Interviewer: An arginine on a loop of our target, a GrpB family protein from Bacillaceae, meets the starting minibinder through charge, packing and backbone hydrogen bonding.

The target is: MLGLKRNDVRLVPYDPQWSQMADERIKELSALTDMLEHRIAHIGSTAIADMPAKPIIDLAVGVEQLDADHNDLFRQLKQCGFLRLRVQKQEEIVFAAFTDDSYETKTHILHLMTYNGELWNNLLFFRDYMNTHSAEHSAYAALKRRAASAHPTSIPAYTEEKTAFVHRIYQLRT

The 65-residue binder starts as: MKKLLKKIKKKYKKYEFDEFFDEFRELLKEGKASRSSFVGFAHNTYPELDDDIIAALELIFKEKQ

Co-folded model of the target and the binder:
Amino acid sequence: MLGLKRNDVRLVPYDPQWSQMADERIKELSALTDMLEHRIAHIGSTAIADMPAKPIIDLAVGVEQLDADHNDLFRQLKQCGFLRLRVQKQEEIVFAAFTDDSYETKTHILHLMTYNGELWNNLLFFRDYMNTHSAEHSAYAALKRRAASAHPTSIPAYTEEKTAFVHRIYQLRT
Amino acid sequence: MKKLLKKIKKKYKKYEFDEFFDEFRELLKEGKASRSSFVGFAHNTYPELDDDIIAALELIFKEKQ
């Protein structure tokens, strides 16, 4: 079951249904926005087989230029239940979907970014690398468990604990 | 309260608070939120903002209605 409240760093065992849940969401988004399915990708830990993860599906959506006018796309994303998070990010615009109209529990995070840009390529590479390299897969899983145990109520602190590992893997792409 | 309002005024344009209020009003009109949803919606829209700022935004939202 998908869903995580803010400030709740909870990892669950890999659920093989996550891939189908992501694929169904991608098809829905593609149909509503007229975007090609390959411009929408399942990313993050739920896209890595056998990886413990927060029960939230991360999707990357690739557009030609992030700094263009996307008002129509934003409206279409809202129709799919994706509401924009109003945080300042240079390489992405972030949206969340929720379980209900209390807006307390997130089920999906959508990351709008430049298709084939640096962030897009790094996120897809990280996913694929973790799915094909068992030693680094095991190291990342152990790191995630330690970070979640150390920061059970802080998503930012949990994320910070993983930053050096994630960036090291990104550097293997180039 | 005066210190908090000063913080909010400095952040007002950067965080697009008027646009956020309009978005929440639209959800209320469509029946996709209730007034009790404001804090959850605001916390998740603005994950960087402190609890006291979110509480003050709720007061500003109520005053502007």

What surrounds that arginine?

Designer: That is target R86. The target also offers a hydrophobic patch of L83, F98 and Y103, plus charged R6, K78, D101 and K106. Residues I don't label as the target's are the binder's. All structures and binding changes here come from computational prediction, not measurement.

Interviewer: Is binding lower or higher after G40I/N44Q?

Designer: Much lower, by prediction, with no reliable pose. G40 grazes target S102, Y103 and E104, so isoleucine may crowd that loop, though the two mutations aren't separated here.

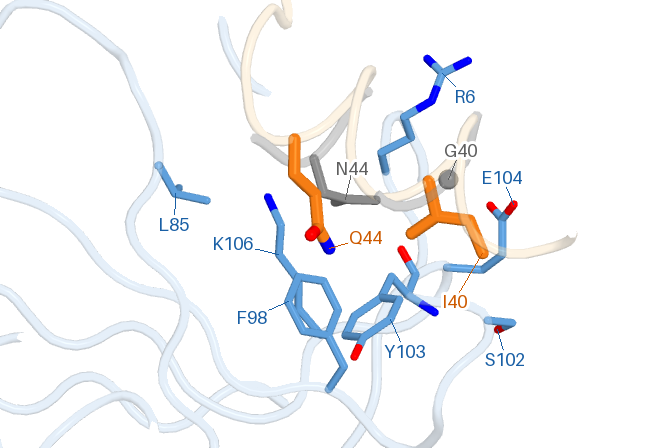
G40I/N44Q overlaid on the earlier pose near target Y103 and K106, with old side chains gray, new ones orange and target residues blue. In every panel, a dashed line is a polar contact in that particular model; the text counts only contacts that most of the models share.

Interviewer: Does N44Q/T45V outperform the starting design?

Designer: Yes, it is predicted to, and becomes the working design. The longer Q44 still rests against target F98 and K106, hydrogen bonding to K106 and the Y103 backbone. V45 retains the backbone hydrogen bond with target R86, and K14 gains contact with target Q88. Those similar contacts leave the improvement unexplained, but tolerance of Q44 casts suspicion on G40I.

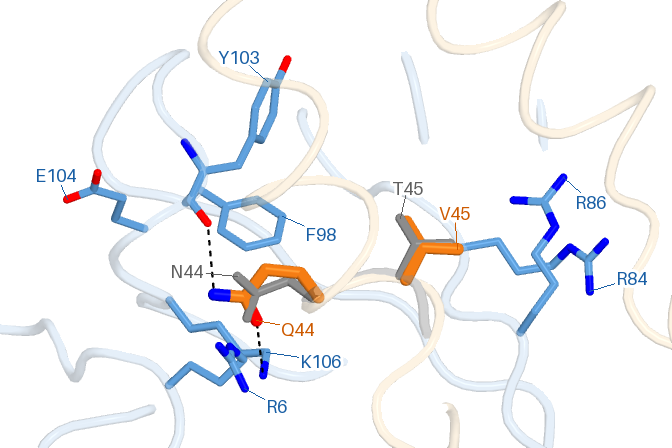
N44Q/T45V beside target R86, F98, Y103 and K106.

Interviewer: Will S37T/E48R let the binder engage more strongly?

Designer: No, far less strongly in the model. Hydrogen bonds to the target backbone at D101 and Q88 disappear, as do E16's salt bridges. Arginine may also be unwelcome near target R86.

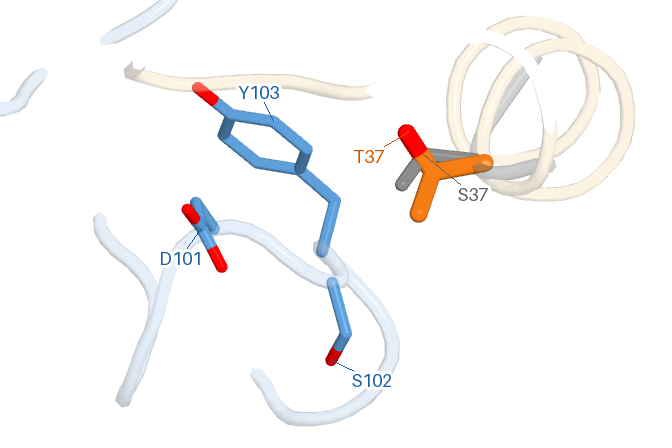
S37T beside target D101, S102 and Y103.

Interviewer: F41S/Q44F/E48V: keep or toss?

Designer: Toss; predicted binding worsens sharply, and placement is uncertain. Serine probably cannot cover target L83 and Y103 as F41 does, while phenylalanine lacks Q44's hydrogen-bonding amide.

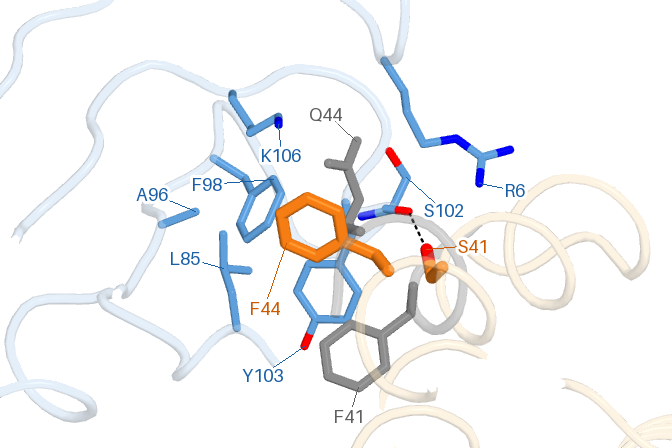
F41S/Q44F near target F98, Y103 and K106.

Interviewer: What would you anticipate from F41L/Y46F?

Designer: A predicted improvement, so both join the working design. L41 reaches target F98 as well as L83 and Y103, perhaps fitting better than a flat ring. F46 stays against target R86 without the hydroxyl. Y12 and E19 gain contacts with that arginine, while E23 loses its bridge.

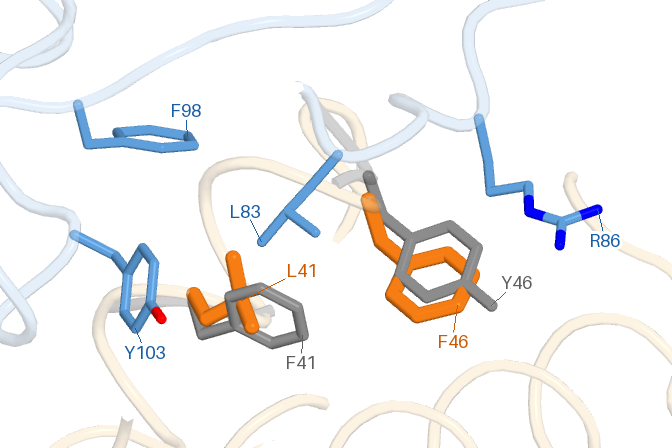
F41L/Y46F with target L83, R86, F98 and Y103.

Interviewer: What do you expect E23Q/L27F to do to binding?

Designer: Probably weaken it greatly; no dependable pose is predicted. L27 lies against target K78 and L83, where a ring may fit poorly, and E23Q removes a negative charge near that lysine.

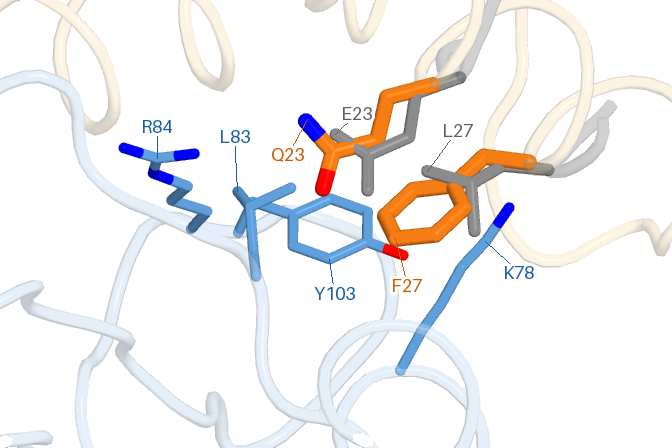
E23Q/L27F near target K78 and L83.

Interviewer: Is binding lower or higher after L41F/H43W/V45W?

Designer: Far lower, as modelled. F41 loses target F98, while W43 still touches target R6. W45 leans on target R86 but loses the backbone hydrogen bond, suggesting that its bulk holds the chains apart.

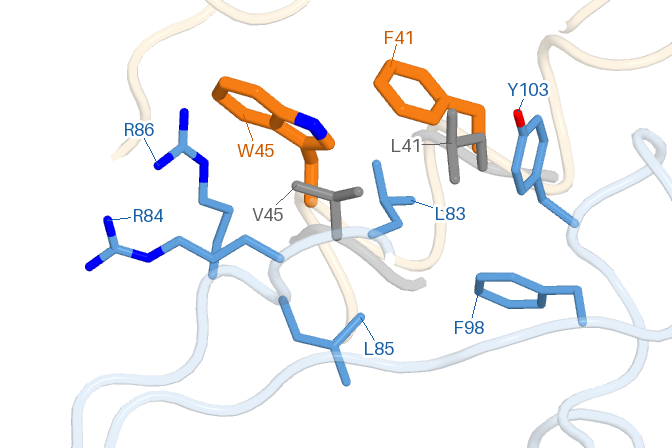
L41F/V45W beside target L83, R86 and F98.

Interviewer: Does the L27E/V45T mutant outperform the working design?

Designer: No, it is predicted to fall far short, without a settled pose. Threonine at 45 supports the starting interface, so I suspect the charge placed beside hydrophobic target L83.

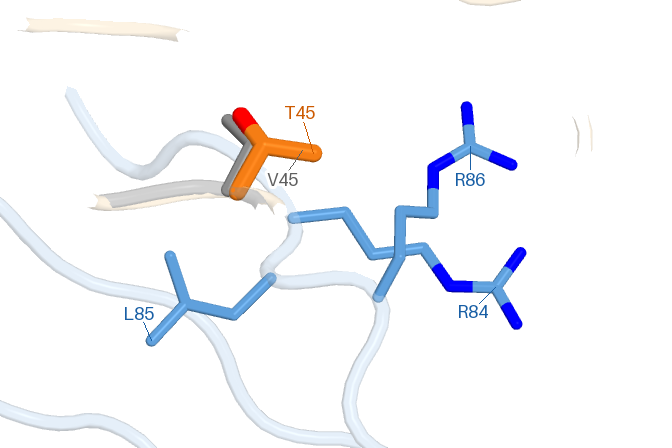
V45T beside target R84, L85 and R86.

Interviewer: Will Y12H/E16L/P47E engage the target more strongly?

Designer: No, computed binding is much weaker. Target R86 loses Y12's packing and E16's salt bridge, and a renewed bridge from E23 apparently cannot compensate. E47 touches target V87, as proline does.

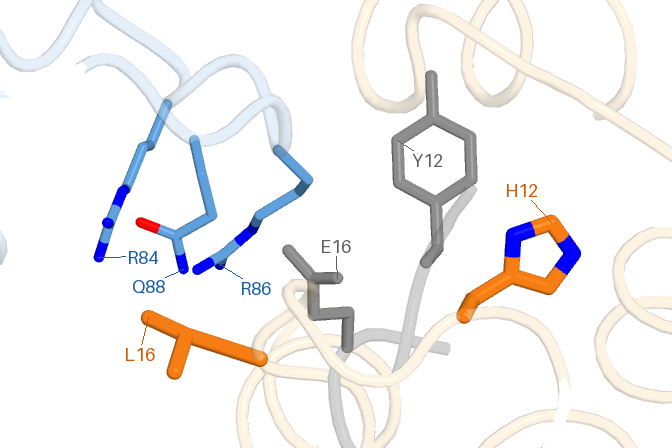
Y12H/E16L near target R84, R86 and Q88.

Interviewer: Keep or toss E23S/E26M?

Designer: Toss; modelled binding drops steeply. Both new side chains reach target K78, but the binder shifts, losing K32's hydrogen bond to target Y103 and S37's to target D101. The local gains seem to cost anchors elsewhere.

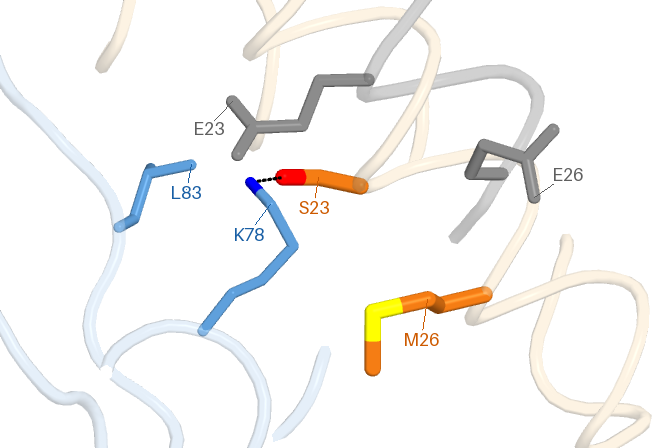
E23S/E26M with target K78 and L83.

Interviewer: What outcome do you anticipate for E16R/E19A/L27F?

Designer: A large predicted decline, with no trustworthy placement. Both glutamates bridging to target R86 go, and R16 may repel it. L27F again comes with other mutations, so its share is unclear.

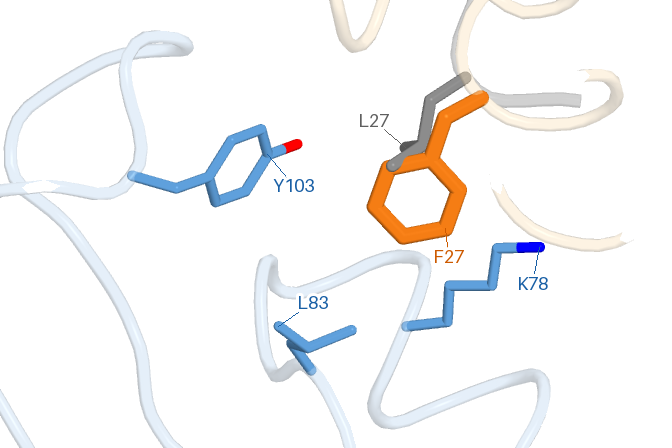
L27F near target K78, L83 and Y103.

Interviewer: What should L27W/L41E do, if anything?

Designer: Weaken binding severely, says the prediction, which leaves the pose unresolved. Both leucines cover target L83. Burying glutamate in that hydrophobic patch is probably costly, and tryptophan may be too large.

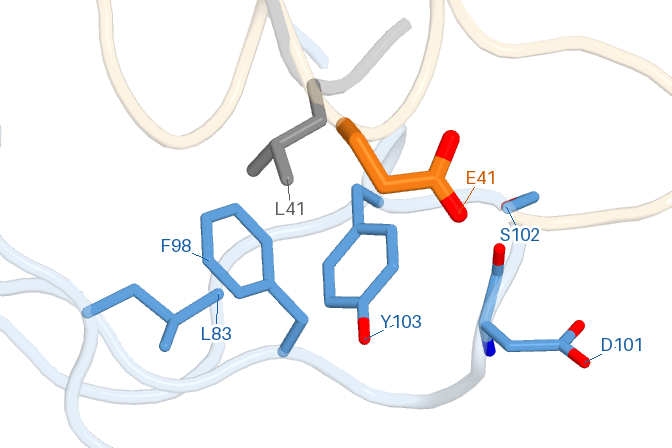
L41E overlaid on the earlier pose, near target L83, F98 and Y103.

Interviewer: Lower or higher with K32L/Q44E?

Designer: Predicted binding is much lower. L32 preserves the backbone hydrogen bond to target Y103. E44 gains a salt bridge with target K106 but loses hydrogen bonds to the target backbone at Y103 and E104, plausibly because a carboxylate cannot donate them as an amide can.

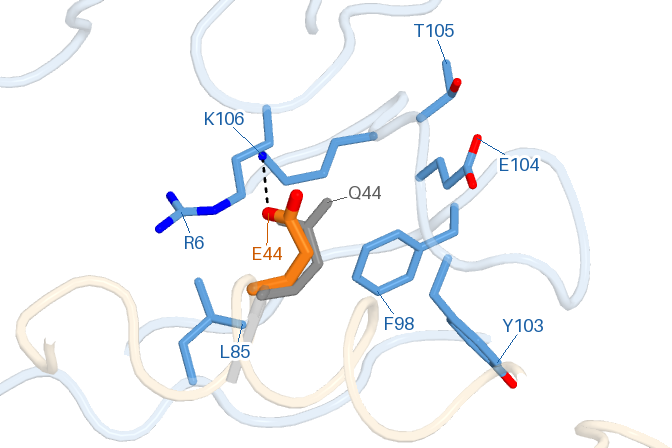
Q44E beside target Y103, E104 and K106.

Interviewer: Is it fair to say Y12Q/E30I beats the working design?

Designer: No, it fares far worse in the model, yielding no convincing pose. Losing Y12's ring against target R86 may matter, as may removing E30's charge near target K78.

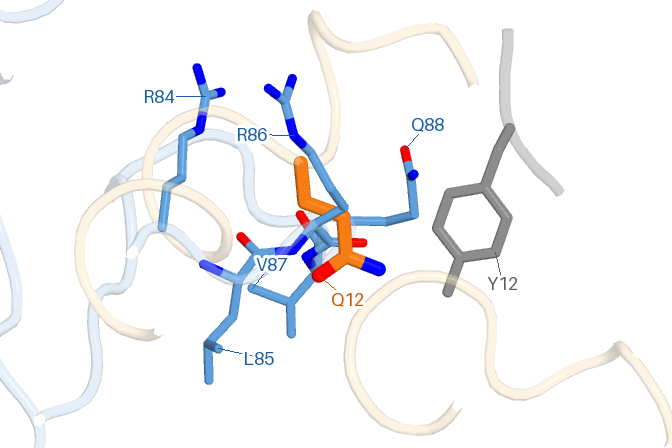
Y12Q overlaid on the earlier pose, near target R86 and Q88.

Interviewer: Will the E23G/A33V mutant hold on more strongly?

Designer: No, I expect a much weaker hold, and its placement is uncertain. Both original residues only brush the target, so contacts explain little. Glycine might destabilize the binder's second helix.

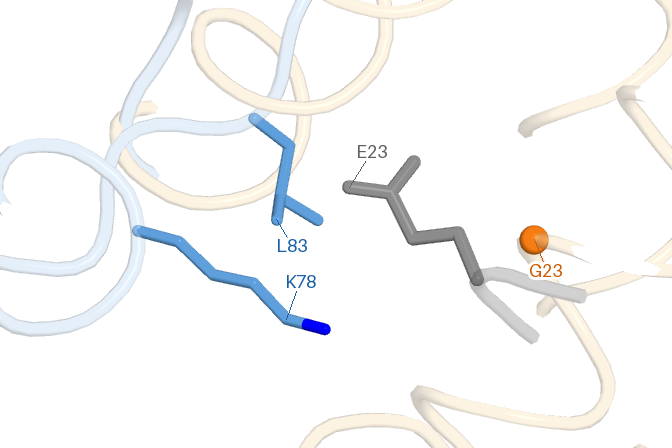
E23G overlaid on the earlier pose, near target K78 and L83.

Interviewer: E16D/S34K/G40S: keep or toss?

Designer: Keep; predicted binding improves, making this the working design. K34 adds a salt bridge with target D101, where serine has no lasting contact. S40 only skims the target loop around Y103. D16 and Y12 let go of target R86, but Y15 and E23 engage it, and E19 bridges to target R84. No single mutation can claim the gain.

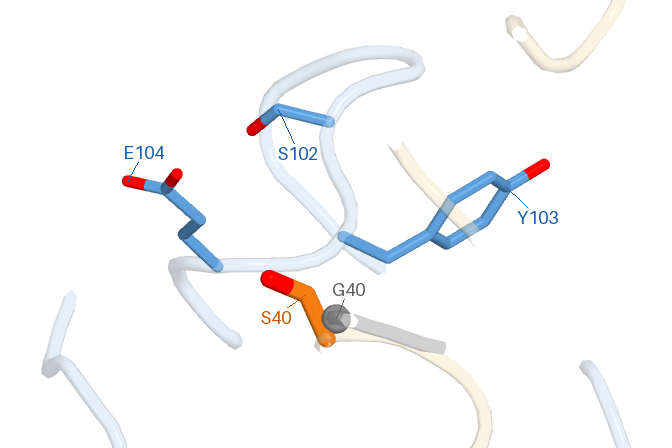
G40S beside target S102, Y103 and E104.

Interviewer: What would you anticipate from K11A/V39S?

Designer: A steep computed decline. Neither original residue holds the target, yet the mutant adopts a different pose, with S39 hydrogen bonding to target T163. Perhaps these positions support the binder's own structure.

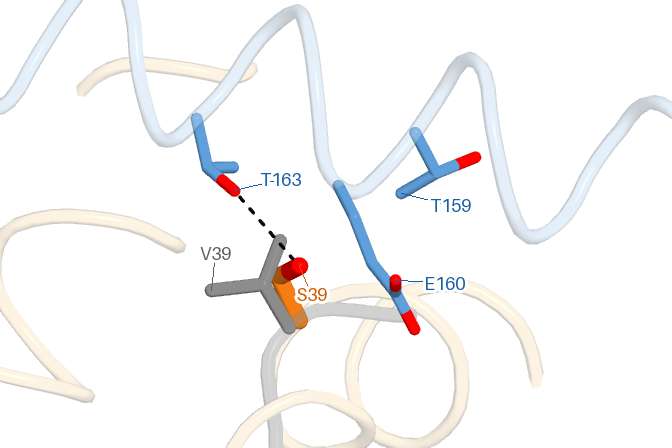
V39S near target T159, E160 and T163, with the old binder overlaid on the new pose.

Interviewer: Which design is best overall?

Designer: The one carrying E16D/S34K/G40S/F41L/N44Q/T45V/Y46F, predicted to bind far better than the start, with a confidently modelled interface.

Its sequence is: MKKLLKKIKKKYKKYDFDEFFDEFRELLKEGKAKRSSFVSLAHQVFPELDDDIIAALELIFKEKQ

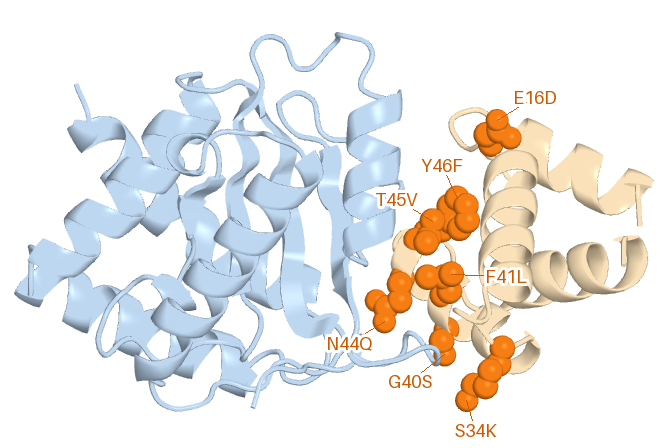
The final complex, with the target pale blue, the binder pale orange and side chains that differ from the start as orange spheres.

Interviewer: What does this target want from a binder?

Designer: The predictions favor leucines at 27 and 41 on the hydrophobic patch, glutamine at 44 for target K106 and the Y103 backbone, and valine at 45, pairing backbones with target R86. They favor surrounding that arginine with aromatics at 15 and 46 and acids at 19 and 23, while lysine at 34 and serine at 37 engage target D101.

Since the mutations come in groups, the cautions are inferences: avoid bulk at 40 and 45, acids or large rings at 27, 41 and 44, and stripping negative charge from around target R86.